# Side-chain swaps in a nanobody against the flagellar sigma factor

Target, the bacterial RNA polymerase sigma factor for the flagellar operon: MNSLYTAEGVMDKHSLWQRYVPLVRHEALRLQVRLPASVELDDLLQAGGIGLLNAVERYDALQGTAFTTYAVQRIRGAMLDELRSRDWGAAQRATQRA

Starting nanobody (both chains numbered sequentially): QVQLVESGGGLVQAGASLRLSCAASGSLLSSRSHIMGWYRQAPGKQRELVAAITANGRRTNYADSVKGRFTISRDRAKNMVYLQMNSLKPEDTAVYYCNFMLIRVDGSIESWGQGTQVTVSS

The two are predicted to dock like this:
Amino acid sequence: MNSLYTAEGVMDKHSLWQRYVPLVRHEALRLQVRLPASVELDDLLQAGGIGLLNAVERYDALQGTAFTTYAVQRIRGAMLDELRSRDWGAAQRATQRA
Amino acid sequence: QVQLVESGGGLVQAGASLRLSCAASGSLLSSRSHIMGWYRQAPGKQRELVAAITANGRRTNYADSVKGRFTISRDRAKNMVYLQMNSLKPEDTAVYYCNFMLIRVDGSIESWGQGTQVTVSS
Repeated sequence: MNSLYTAEGVMDKHSLWQRYVPLVRHEALRLQVRLPASVELDDLLQAGGIGLLNAVERYDALQGTAFTTYAVQRIRGAMLDELRSRDWGAAQRATQRA
Repeated sequence: QVQLVESGGGLVQAGASLRLSCAASGSLLSSRSHIMGWYRQAPGKQRELVAAITANGRRTNYADSVKGRFTISRDRAKNMVYLQMNSLKPEDTAVYYCNFMLIRVDGSIESWGQGTQVTVSS
């Protein structure tokens, strides 16, 4: 059995990433509801996936924060960064062509 | 299904450069929600992320130990992912694995390459 020390118990870092991919889905769906139809779910999913990967690699249980709390912040931040870079470009193109 | 074949490993001196290549094939490569990356594992240590890149190439992530020295990139037309490794150090010695992860609303699909050995001598 693979193992790492986390707030949720002992898991391999990569297994932890795989286990918490559903959190990425949840956060992407939650955010998508408030966004224009032009923002595709897959773009949020891949951005959030990078955010979760970063969270798994940097998480330190000895800091006292629960992994899920930490991971949500990293996932949301990554998705918002993706939106900022895309919405700026998309908004400019849509304004010029509409 | 995605198949991954790594190449470019070898034995080099500290300070040298290497470029790893990952040739990917399979129908799932057209998805926009996949992430590809490089992991490494030294003997007796846990596998660790080195670098990752999104399907659209817009976002990357690097381990702190390789920032500024390694660059991940991709050629979408050729389905290649590269890891340019500069200023190599003995602590970079490991087996390097290419990884594909497709993130889906109902789970994930993952593939690994066979690995390529990188050895950096002092």

All structures and outcomes here were computed, so every statement about binding is a prediction rather than a measurement.

## 1. I35Y and I103M

With I35Y in CDR1 and I103M in CDR3, the modelled interface deteriorated sharply. The binder's Ile35 had rested on target Gly49 and Ile50; tyrosine additionally reached Trp17 and Gln46 and hydrogen-bonded to the target's backbone. Met103 kept target Val21 but traded Leu45 for Val24. Binder Arg32 and Leu49 each lost contact with part of the target, so the larger ring may have wedged the surfaces apart. The starting sequence remained the working design.

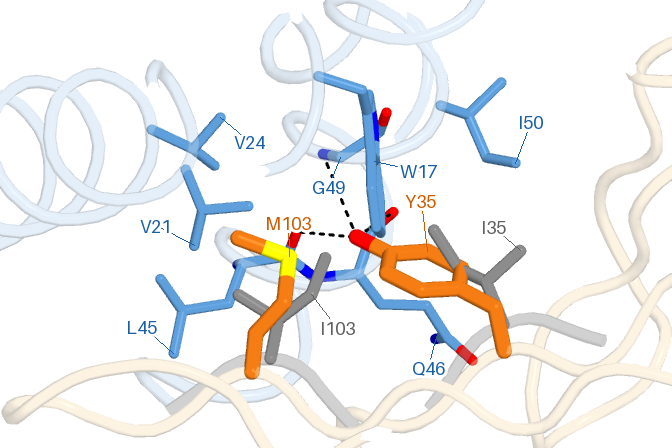
I35Y and I103M near target Trp17, Val21, Leu45 and Ile50, with old side chains gray, new ones orange and target residues blue. In every panel, a dashed line is a polar contact in that particular model; the text counts only contacts that most of the models share.

## 2. M101F and E110S

The CDR3 swaps M101F and E110S left the modelled interface essentially unchanged. Phenylalanine extended methionine's contact with target Trp17 to Gln18 and Val21, while serine gave up glutamate's hydrogen bonds to target His14 and Gln18. Gain and loss may have cancelled, and neither swap was kept.

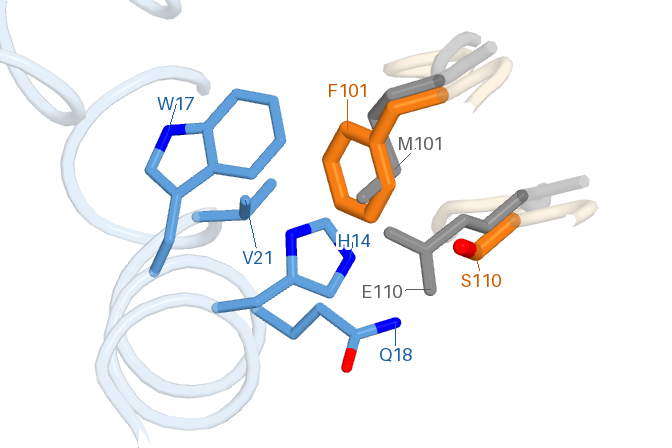
M101F and E110S beside target His14, Trp17, Gln18 and Val21.

## 3. S33I, A52S and R58Y

The modelled interface deteriorated badly when S33I in CDR1 joined A52S and R58Y in CDR2. Ile33 touched target Asp42 but, unlike serine, not Leu45. Tyr58 still leaned on target Arg86, without arginine's hydrogen bond to Ser85, and position 52 remained peripheral. Removing the like-charge pairing with Arg86 did not rescue this variant, which was dropped.

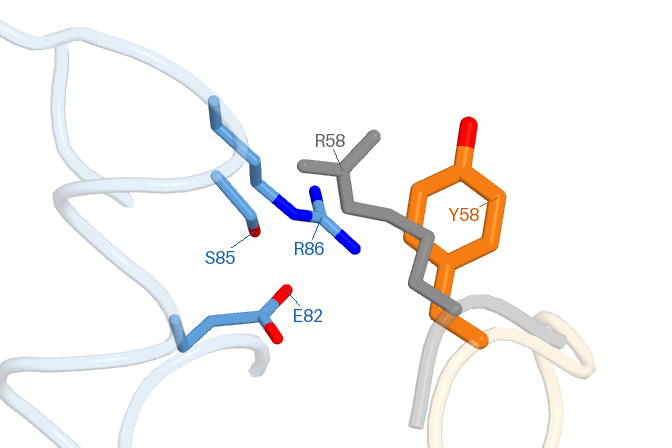
R58Y beside target Glu82, Ser85 and Arg86.

## 4. R59T and E110D

Pairing R59T in CDR2 with E110D made no appreciable difference to the modelled interface. Threonine lost arginine's salt bridge to target Asp81 and its packing on Ala47 and Glu82, settling against Ile50 instead. Aspartate preserved the hydrogen bonds to target His14 and Gln18. The salt bridge therefore looked dispensable, although the working design stayed as it was.

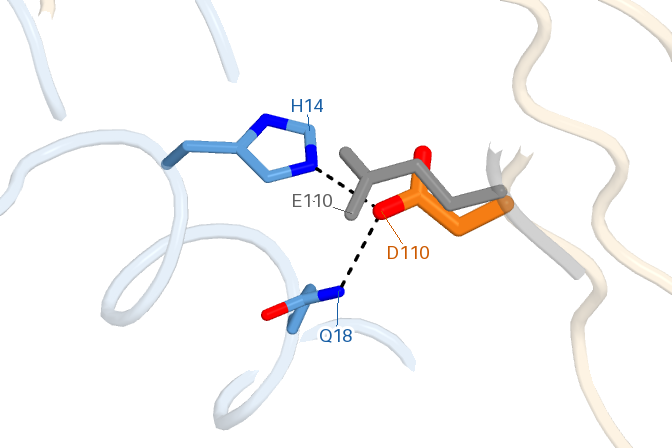
E110D beside target His14 and Gln18.

## 5. T54S and E110A

The modelled interface also held level with T54S in CDR2 and E110A. Serine replaced threonine's packing on target Gln46 and Ile50 with a hydrogen bond to Gln46. Alanine only grazed target His14 and Gln18, again suggesting that glutamate's hydrogen bonds were worth little, perhaps because water competed for them. Neither swap was retained.

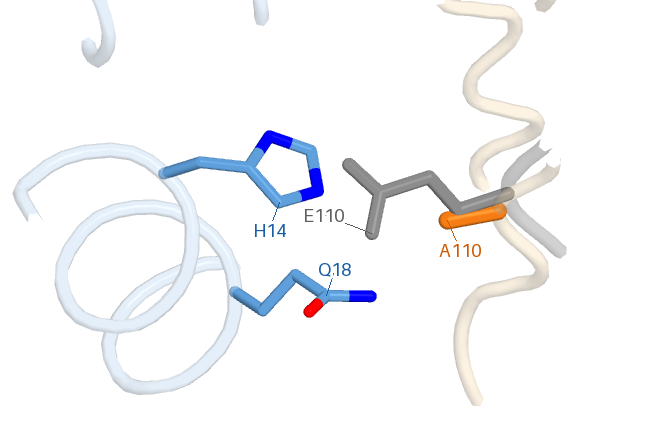
E110A with target His14 and Gln18.

## 6. D106N and G107A

D106N and G107A, both in CDR3, neither improved nor harmed the modelled interface. Asn106 brushed target Arg25, where aspartate had made no lasting contact. The backbone of Ala107 and the neighbouring binder Ser108 gained hydrogen bonds to Arg25, but these brought no evident benefit, and the variant was set aside.

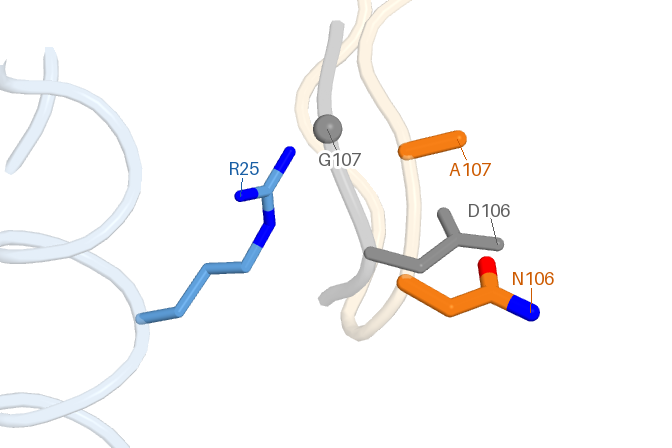
G107A and D106N near target Arg25.

## 7. I53L and R59K

After the CDR2 swaps I53L and R59K, the modelled interface stood about where it had. Leucine, like isoleucine, scarcely met target Ile50. Lysine lay against target Ile50, Asp81 and Glu82 without arginine's salt bridge, further evidence that the bridge was optional. The working design was unchanged.

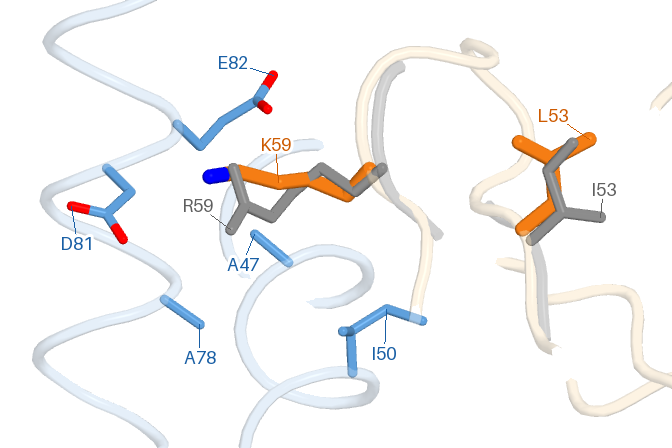
R59K and I53L near target Ala47, Ile50, Asp81 and Glu82.

## 8. S30N, N56S and S108H

S30N, N56S and S108H, one in each CDR, improved the modelled interface. His108 packed on target Val21, where serine had made no stable contact. Position 30 stayed clear of the target, and Ser56 shed asparagine's glancing contacts.

Nearby, binder Ile103 gained packing on target Trp17 and a backbone hydrogen bond to Gln46, while binder Arg32 lost its own bond to Gln46. Better seating of CDR3 on the hydrophobic patch was a plausible cause, though no swap was isolated. This variant became the working design.

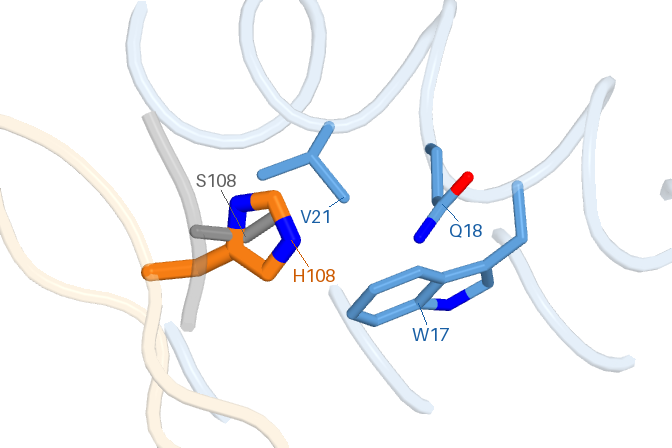
S108H beside target Trp17, Gln18 and Val21.

## 9. R104G, D106W and E110L

Introducing R104G, D106W and E110L into CDR3 made the modelled interface deteriorate. Positions 104 and 106 barely met the target before or after. Leucine packed on target His14 and Gln18 in place of glutamate's hydrogen bonds, but losing those had been tolerated earlier. The contacts offered no clear explanation, and the swaps were discarded.

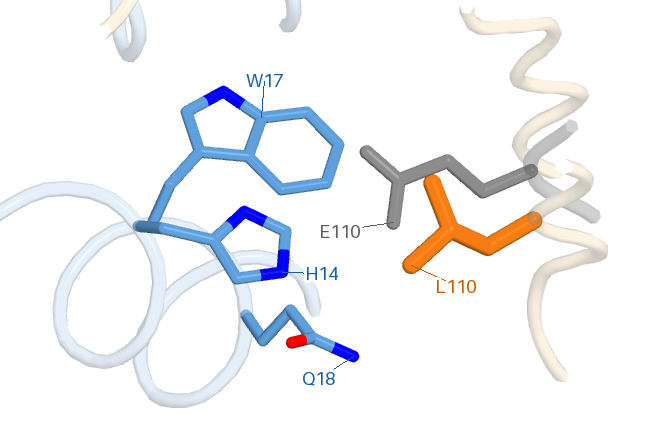
E110L beside target His14, Trp17 and Gln18.

## 10. S33R and I35V

A large deterioration of the modelled interface followed S33R and I35V. Arginine formed a salt bridge with target Asp42, replacing serine's hydrogen bond to that residue's backbone. Valine kept target Ile50 but lost isoleucine's packing on Gln46 and Gly49, and binder Ile103 came off target Trp17. The salt bridge apparently could not repay the thinner packing, so the working design stood.

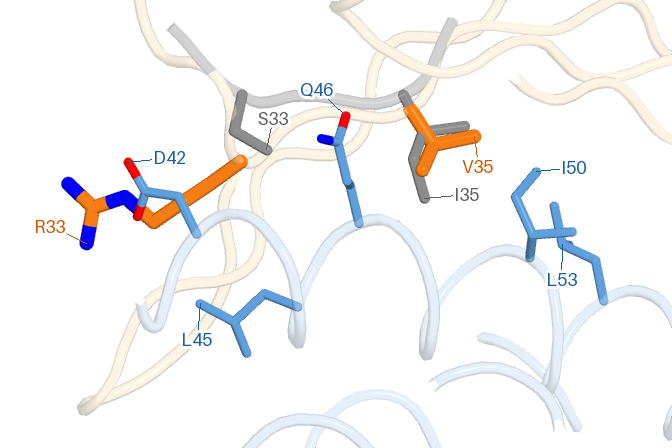
S33R and I35V near target Asp42, Gln46 and Ile50, with the old binder laid onto the new pose.

## 11. R58L and E110R

With R58L and E110R, the modelled interface deteriorated. In the working design, binder Arg58 formed a salt bridge with target Glu82 and packed on Arg86; leucine hardly reached either. Arg110 hydrogen-bonded to target His14 but no longer to Gln18. Given the tolerance seen at 110, losing Arg58 seemed the likelier cause. Neither swap was kept.

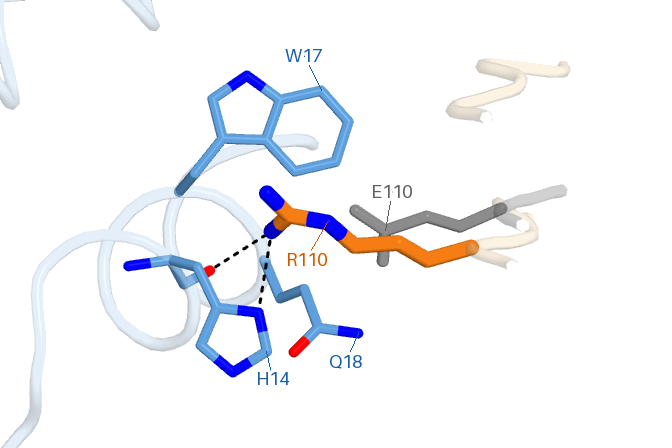
E110R near target His14, Trp17 and Gln18.

## 12. R32S, L102F and V105P

Combining R32S in CDR1 with L102F and V105P in CDR3 caused the modelled interface to deteriorate. Pro105 kept valine's backbone hydrogen bond to target Arg25 and its packing on Leu41, and added Leu45. Phe102 lost only leucine's faint touch on target Gln46, and neither residue at 32 held a stable contact. These changes did not account for the result, and the variant was dropped.

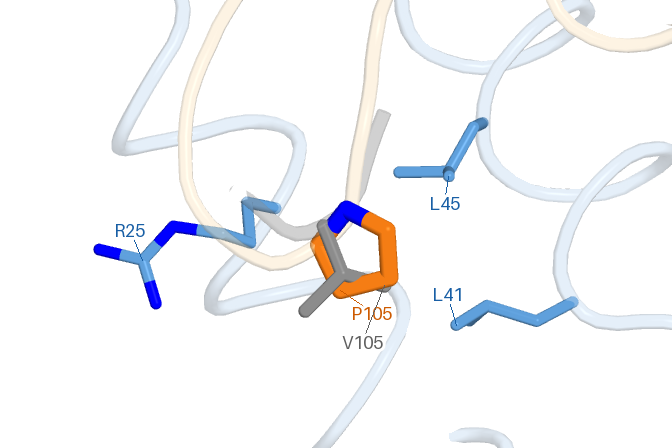
V105P beside target Arg25, Leu41 and Leu45.

## 13. R58H, I103R and R104Y

The modelled interface deteriorated severely with R58H, I103R and R104Y. The binder could no longer be placed reliably, so its new contacts could not be read. Ile103 had sat against target Trp17, Val21 and Leu45, and a charge would probably be costly among such nonpolar residues. Removing binder Arg58 from target Glu82 may have added to the damage; Arg104 had been marginal. None of the swaps went forward.

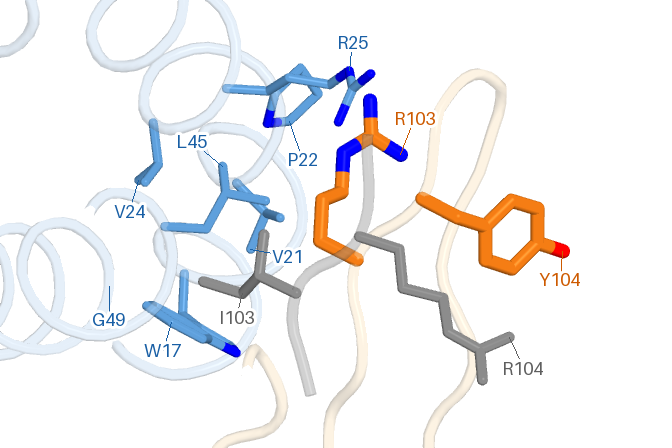
I103R and R104Y near target Trp17, Val21, Arg25 and Leu45.

## 14. R59N and E110P

R59N together with E110P improved the modelled interface. Arg59 had formed a salt bridge with target Glu82 and bonded to the backbone of Asp81; the shorter asparagine hydrogen-bonded to Glu82 and packed on Ile50. Proline only skimmed target His14 and Gln18.

The binder also shifted, and its Arg32 regained packing on target Asp42 and the backbone bond to Gln46. The gain may have come from this reseating, which could not be assigned to either swap. Both entered the working design.

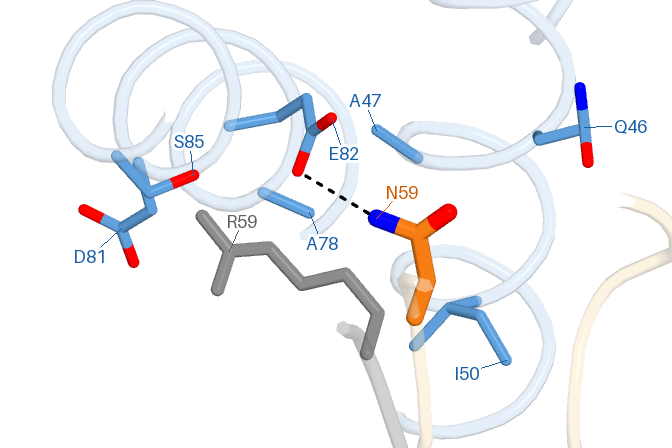
R59N near target Ala47, Ile50, Asp81 and Glu82.

## 15. M101L and V105P

The modelled interface improved with M101L and V105P. Leucine kept methionine's contact with target Trp17 but released Leu53. Proline packed on target Pro22, whereas valine in the shifted pose had lacked a stable partner. The backbones of binder Leu102 and Gly107 gained hydrogen bonds to target Trp17 and Gln18, respectively, suggesting a better-seated loop.

Both swaps were carried forward. V105P had been part of a deterioration in variant 12, so any benefit from it probably depended on the pose or the accompanying swaps.

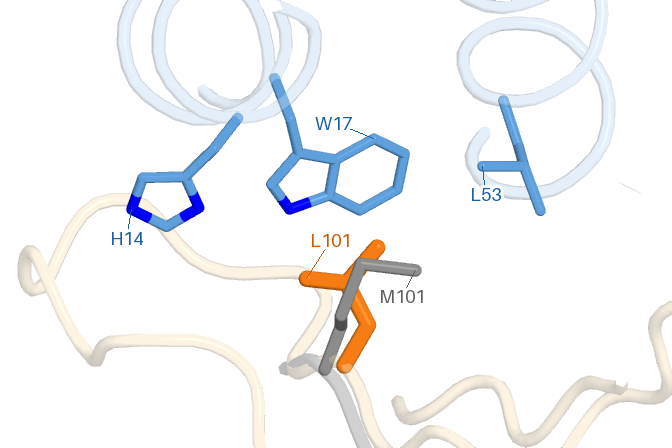
M101L beside target His14, Trp17 and Leu53.

## 16. S33I and A52T

S33I and A52T led the modelled interface to deteriorate. Isoleucine packed on target Asp42 and Leu45 but could not make serine's hydrogen bond to Asp42. Threonine pressed on target Leu53, which alanine had only brushed. A nonpolar group against a carboxylate was a plausible penalty, though crowding at 52 could also have contributed. Neither swap was adopted.

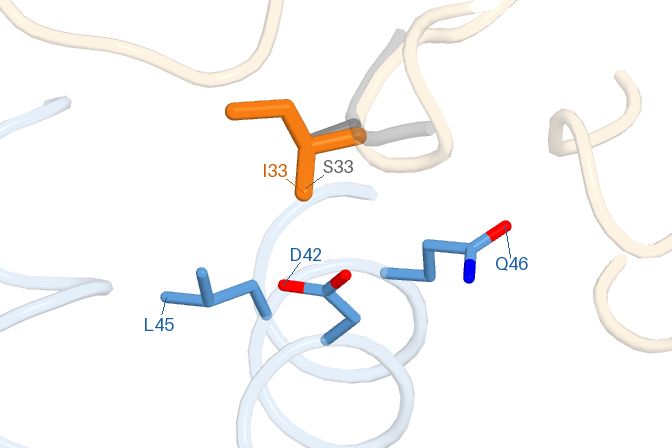
S33I beside target Asp42, Leu45 and Gln46.

## What this target wants from a binder

The best design was variant 15, carrying S30N, N56S, R59N, M101L, V105P, S108H and E110P. Its modelled interface was confidently predicted and greatly improved over the start.

Final sequence: QVQLVESGGGLVQAGASLRLSCAASGSLLNSRSHIMGWYRQAPGKQRELVAAITASGRNTNYADSVKGRFTISRDRAKNMVYLQMNSLKPEDTAVYYCNFLLIRPDGHIPSWGQGTQVTVSS

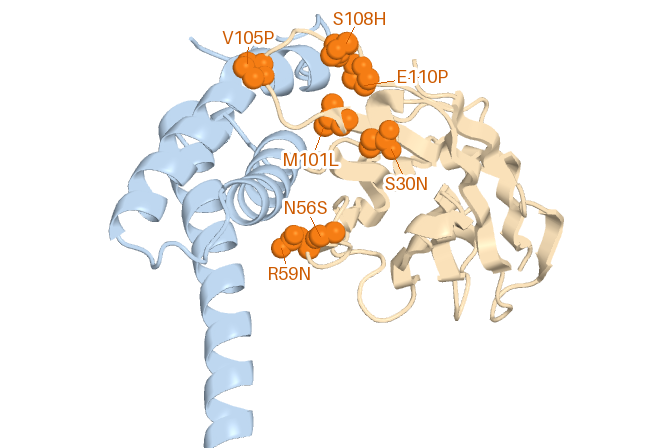
The final complex, with the target pale blue, the binder pale orange and side chains that differ from the start as orange spheres.

The predictions favored medium-sized aliphatic side chains at the centre: binder Ile35 on target Gly49 and Ile50, Leu101 on Trp17, and Ile103 among Trp17, Val24 and Leu45. Binder Pro105 on target Pro22, with CDR3 backbone bonds to Trp17 and Gln18, completed that patch.

Around it, they favored polar partners for the target's acidic residues: binder Arg32 for Glu40 and Asp42, a small hydroxyl at 33 for Asp42, and Arg58 and Asn59 for Glu82. Binder Ala55 and Ser56 hydrogen-bonded to target Gln46. Neither position 59 nor 110 needed a charge.

The predictions disfavored variants that resized Ile35, put a charge at 103, enlarged Ser33 or replaced Arg58, although each of these changes came with other swaps. Added hydrogen bonds or salt bridges did not help when the surrounding packing was lost.